# Mutations in an antibody Fv against Cas2

The target was the bacterial CRISPR-associated endoribonuclease Cas2.

Target sequence: MWILAIYDICEPRRLNRVAKILKDYGYRVQKSKFEIEVSDRSFAELRTRIAGVIEDSVDGVKYIPLCDRCRGKTEIIGLGRYVDPDHEFVIV

Starting Fv, with the heavy chain (HC) and light chain (LC) each numbered sequentially: VH: QVQLVQSGAEVKKPGASVKVSCKAFGYGFHVSIIHWVRQAPGQGLEWVGWINIVLDNTRYAQKFQGRVTMTRDTSISTAYMELSRLRSDDTAVYYCARLLPVNRMYEISWGQGTMVTVSS VL: DIQMTQSPSSVSASVGDRVTIACQASQYINNKLNWYQQRPGKAPQLLIYKASNLESGVPSRFSGSGSGTDFTLTINSLQPEDFATYYCQQMLIRRWTFGGGTKLEIK

All structures and binding outcomes described here came from computational prediction, and none was measured.

## HC Y27N + HC V54L

HC Y27N + HC V54L ranked far worse than the starting Fv, which remained the working design. HC V54 in CDR-H2 had rested against the target's helical residues T48 and R49, while HC Y27 in CDR-H1 only grazed target R41. The mutant could not be placed reliably on Cas2, so the loss could not be traced to either mutation.

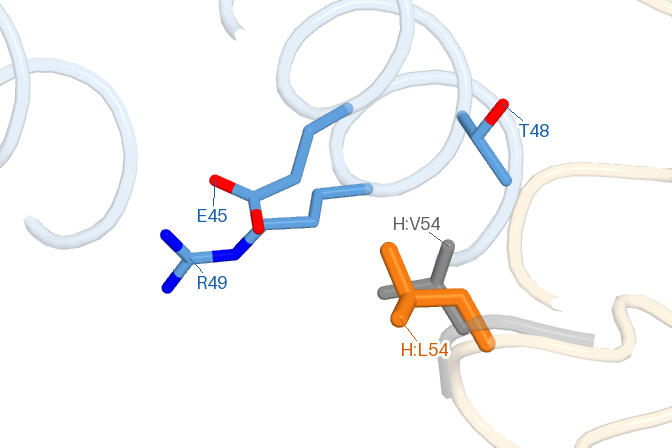
HC V54L is shown with target E45, T48 and R49, with the old side chain in gray, the new one in orange and target residues in blue. Throughout, dashed lines are the polar contacts of just the one model drawn; some don't hold up in repeat predictions, and the text doesn't count them.

## HC S32F + HC P101M

Predicted affinity fell sharply with HC S32F + HC P101M, and both were dropped. HC P101 in CDR-H3 had lain against target A44 and R47, and HC S32 had marginal contact with target T48. No dependable binding mode emerged. Crowding by phenylalanine or loosening of the loop without proline could have contributed.

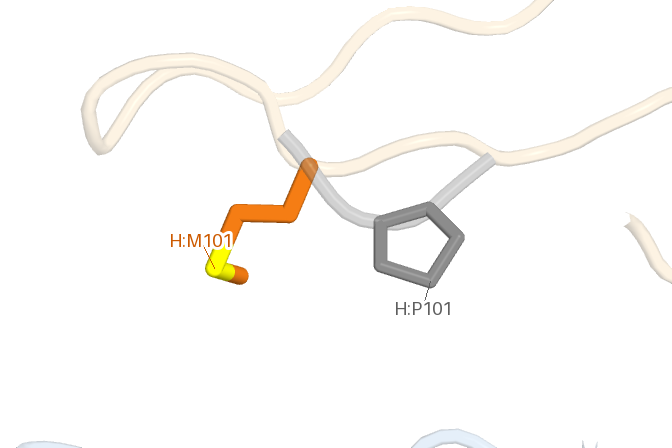
HC P101M is shown with the old binder overlaid on the new pose and no target residue near enough to draw.

## HC V31E + LC R94V

HC V31E + LC R94V scored far below the working design and was discarded. HC V31 had contacted target A44 and E45 and made a backbone hydrogen bond to T48. LC R94 in CDR-L3 had hydrogen-bonded to target A51 and D56 and formed a salt bridge with the latter. The new pose was uncertain, but valine cannot form that bridge, and a glutamate beside target E45 may have been repelled.

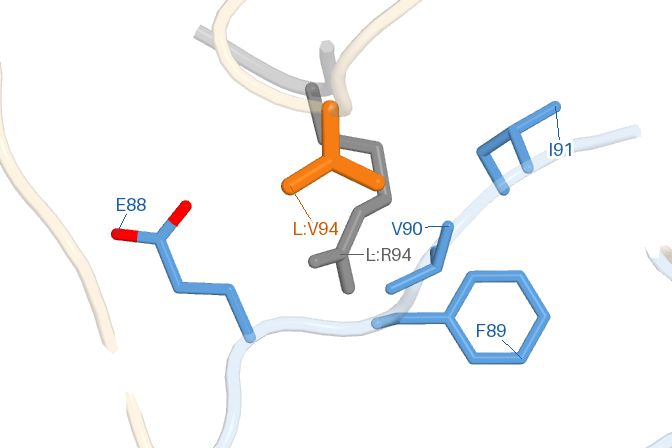
LC R94V is shown with target E88, F89, V90 and I91, with the old binder overlaid on the new pose.

## LC I93K

LC I93K came out far behind in the prediction and was not kept. The isoleucine had leaned on the target's loop residues D56 and S57. Although lysine might have paired with the aspartate, the Fv no longer had a well-defined placement, suggesting that this position suited a hydrophobic side chain better than a long, charged one.

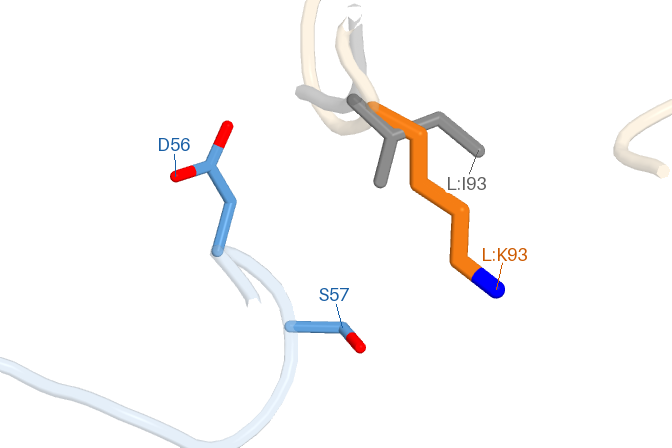
LC I93K is shown with target D56 and S57, with the old binder overlaid on the new pose.

## HC V31T + HC R104G

With HC V31T + HC R104G, predicted affinity decreased greatly, and the working design stayed as it was. Threonine put a hydroxyl where valine had met target A44 and E45, and glycine removed the CDR-H3 side chain that had reached target P65. Either could have cost nonpolar contact, but the modelled complex was too uncertain to tell.

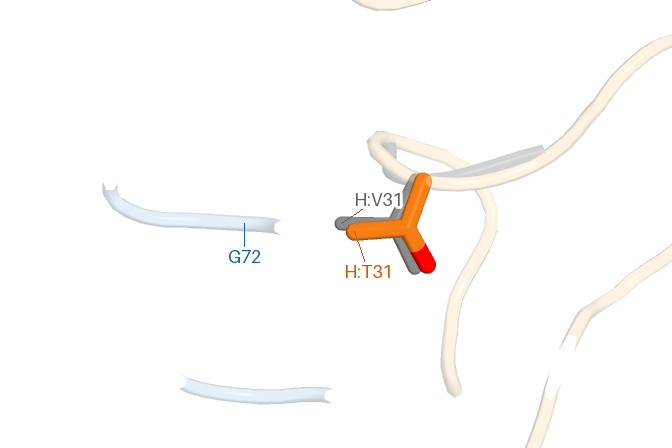
HC V31T is shown with target G72, with the old binder overlaid on the new pose.

## HC S32N + HC V54E

The design carrying HC S32N + HC V54E ranked far worse and was set aside. Asparagine enlarged a residue that had only skimmed target T48, and glutamate replaced the valine lying against target T48 and R49. No reliable pose showed the glutamate pairing with that arginine, and partly burying its charge may have been costly.

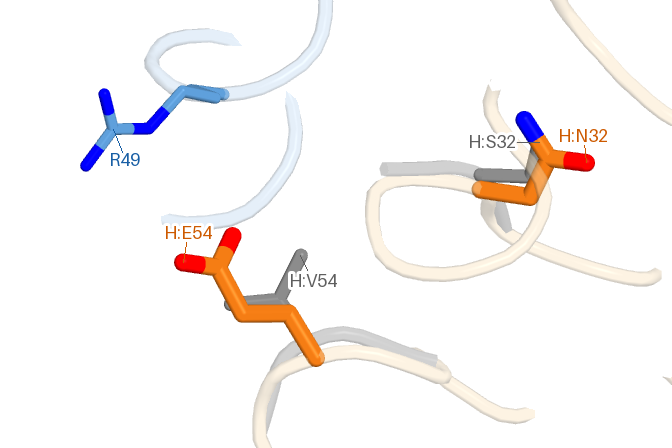
HC V54E and HC S32N are shown with target R49, with the old binder overlaid on the new pose.

## HC N52Y + HC R104W

Predicted affinity fell steeply for HC N52Y + HC R104W, so neither was retained. HC N52 had hydrogen-bonded to the backbone of target T48, an interaction that tyrosine was unlikely to reproduce in the same space. Tryptophan also added bulk where arginine had met target P65. The binding mode was unresolved, and the two effects could not be separated.

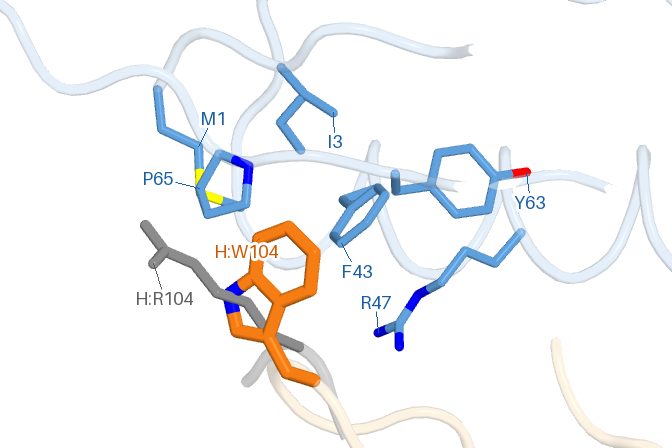
HC R104W is shown with target M1, I3, F43, R47, Y63 and P65.

## HC V31I + HC S32Y

HC V31I + HC S32Y scored far below the working design and was not adopted. Both mutations enlarged CDR-H1 residues facing the target helix around A44, E45 and T48, and the Fv lost its clear placement. Every larger residue tried at HC position 32 had accompanied a large loss, hinting at limited room, although none was tested alone.

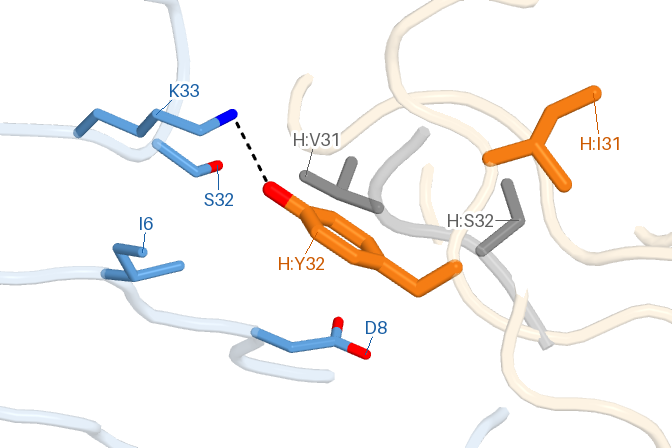
HC V31I and HC S32Y are shown with target I6, D8, S32 and K33, with the old binder overlaid on the new pose.

## HC Y27G + HC R59K

HC Y27G + HC R59K ranked about the same, leaving the starting Fv as the working design. Lysine preserved the salt bridge that HC R59 had made with target E55, while glycine gave up the tyrosine's faint contact with target R41. The ring appeared dispensable, and either positive side chain seemed adequate at HC position 59.

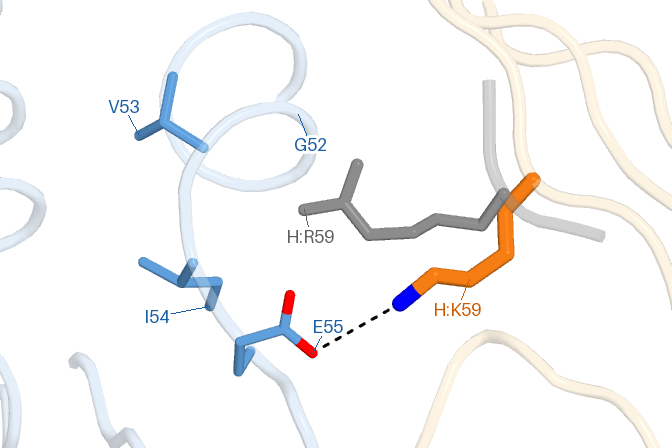
HC R59K is shown with target G52, V53, I54 and E55.

## HC R104F

Predicted affinity rose with HC R104F, which entered the working design. Arginine had contacted only target P65, whereas phenylalanine settled against I3, Y63 and P65 on the target's strands and F43 on its helix. These residues form a largely hydrophobic patch, which an aromatic ring could probably cover without the cost of burying a charge.

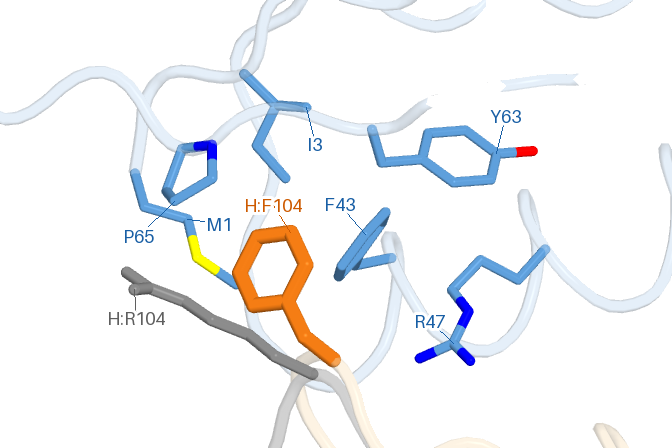
HC R104F is shown with target M1, I3, F43, R47, Y63 and P65.

## LC I93V

LC I93V left predicted affinity essentially unchanged and was not carried forward. Valine lay against target D56, as isoleucine did in the working design. Unlike lysine, it kept the branched, nonpolar character of the position, which seemed to matter more than isoleucine's extra carbon.

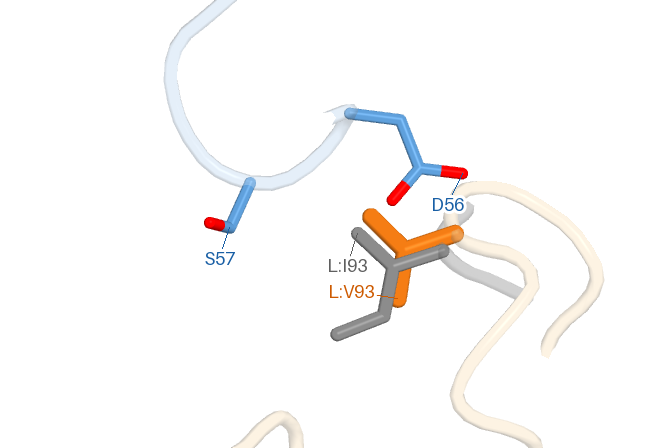
LC I93V is shown with target D56 and S57.

## HC Y106L + LC I93L

HC Y106L + LC I93L came out behind in the prediction, and both were dropped. HC Y106 had rested against target R47 and hydrogen-bonded to it, whereas leucine, lacking the ring and hydroxyl, hardly reached it. LC L93 contacted target A51 and made a backbone hydrogen bond to D56.

Its neighbours also shifted. LC R94 lost its contacts with target A51 and its salt bridge with target D56, pairing with E55 instead, while LC L92 gained contact with target D56. The loss could have arisen in either chain.

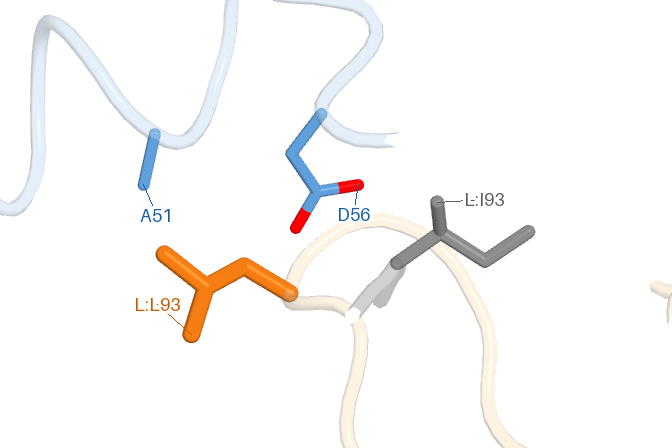
LC I93L is shown with target A51 and D56, with the old binder overlaid on the new pose.

## HC H30D + HC M105D

HC H30D + HC M105D scored above the working design and replaced it. HC H30 had only brushed target R41, but the aspartate formed a salt bridge with it. HC D105 kept the methionine's backbone hydrogen bond to target R47. The new charge pair was the more evident explanation, although neither mutation was tested alone.

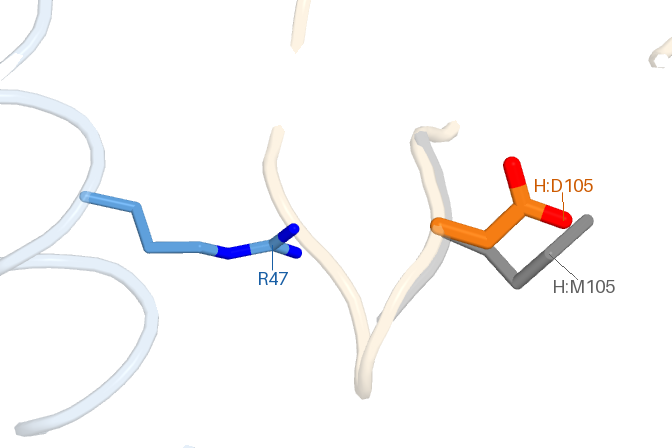
HC M105D is shown with target R47.

## HC F104D

Predicted affinity decreased with HC F104D, so phenylalanine stayed. Aspartate lost the contacts with target I3, F43, Y63 and P65 and made only glancing contact with R47. A short, charged side chain appeared to be a poor substitute on the hydrophobic patch, even with an arginine nearby.

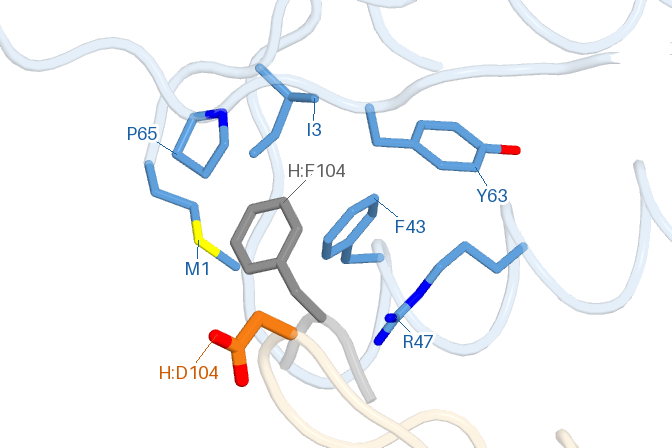
HC F104D is shown with target M1, I3, F43, R47, Y63 and P65.

## HC V31I + HC P101F

HC V31I + HC P101F came out ahead in the prediction, and both joined the working design. HC I31 contacted target R41 in place of A44, keeping the contact with E45 and the backbone hydrogen bond to T48. HC F101 lay along target R47, T48 and A51, where proline had met A44 and R47.

The larger hydrophobic residues may together have fitted the helix more closely, but their separate contributions were unknown. The result also suggested that HC S32Y had been the likelier cause of the earlier loss involving HC V31I.

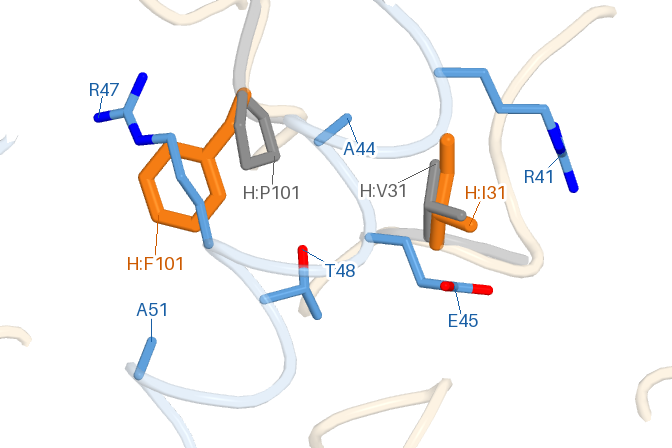
HC V31I and HC P101F are shown with target R41, A44, E45, R47, T48 and A51.

## HC F101Y

HC F101Y scored about level with the working design, which kept phenylalanine. Tyrosine still covered target R47 and T48 and touched A44 instead of A51. Its hydroxyl made no hydrogen bond to the target, consistent with the shared ring providing the useful contact.

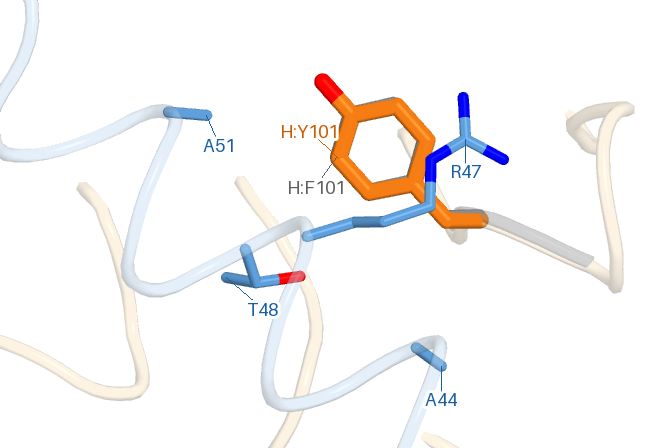
HC F101Y is shown with target A44, R47, T48 and A51.

## HC N52Q + HC F104M

A large fall in predicted affinity followed HC N52Q + HC F104M, and the pair was discarded. Glutamine kept the hydrogen bond to the backbone of target T48 and also pressed against that residue, while HC V54 lost contact with it. Methionine retained target F43, Y63 and P65 but no longer reached I3. A disturbed CDR-H2 and poorer coverage of the patch were both plausible, although these modest changes did not fully explain the size of the loss.

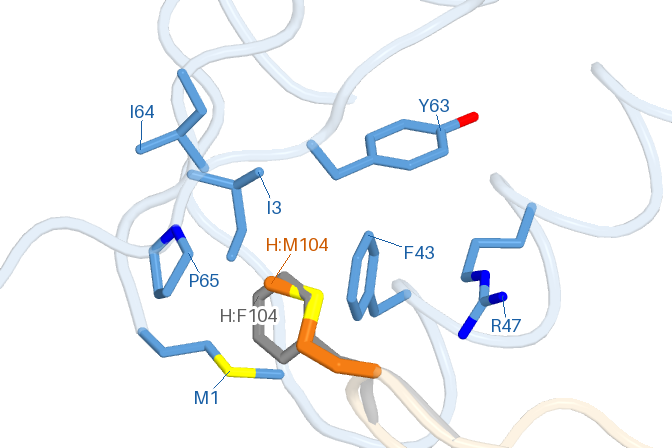
HC F104M is shown with target M1, I3, F43, R47, Y63, I64 and P65.

## HC N103T

Predicted affinity held roughly steady with HC N103T, which was not adopted. Threonine made the same backbone hydrogen bond to target R47 as asparagine, probably because that bond depended little on the side chain.

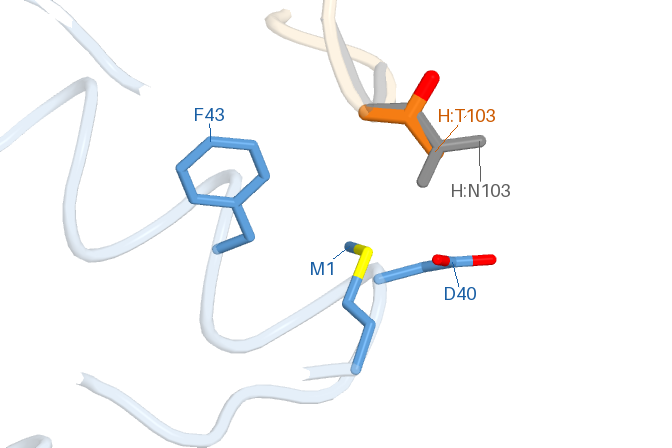
HC N103T is shown with target M1, D40 and F43.

## HC H30D + HC V31I + HC P101F + HC R104F + HC M105D

The best design overall carried these five mutations and ranked far better than the starting Fv, with a confidently predicted interface.

Final sequence: VH: QVQLVQSGAEVKKPGASVKVSCKAFGYGFDISIIHWVRQAPGQGLEWVGWINIVLDNTRYAQKFQGRVTMTRDTSISTAYMELSRLRSDDTAVYYCARLLFVNFDYEISWGQGTMVTVSS VL: DIQMTQSPSSVSASVGDRVTIACQASQYINNKLNWYQQRPGKAPQLLIYKASNLESGVPSRFSGSGSGTDFTLTINSLQPEDFATYYCQQMLIRRWTFGGGTKLEIK

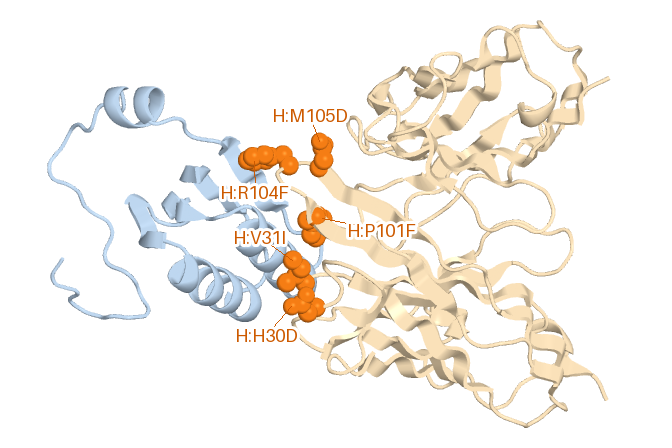
The whole final complex is shown with Cas2 in pale blue, the Fv in pale orange and the side chains that differ from the start as orange spheres.

The predictions favored hydrophobic coverage of the Cas2 helix and the adjoining strands. The clearest preference was for phenylalanine at HC position 104, against target I3, F43, Y63 and P65. Along the helix, they favored phenylalanine or tyrosine at HC position 101, alongside the aliphatic HC I31, I33, V54 and L55. Isoleucine or valine suited LC position 93, beside the target loop.

Complementary charges accompanied this packing: aspartate at HC position 30 for target R41, arginine or lysine at HC position 59 for target E55, and LC R94 for target D56. The short amides HC N52 and N57 hydrogen-bonded to the target backbone at T48 and G52, and HC positions 103 and 105 held target R47 through backbone hydrogen bonds.

The predictions disfavored charged residues at HC position 104 and lysine at LC position 93. Less certainly, because these mutations came in pairs, they also disfavored enlarging HC S32 or N52 and replacing HC V54, HC Y106 or LC R94.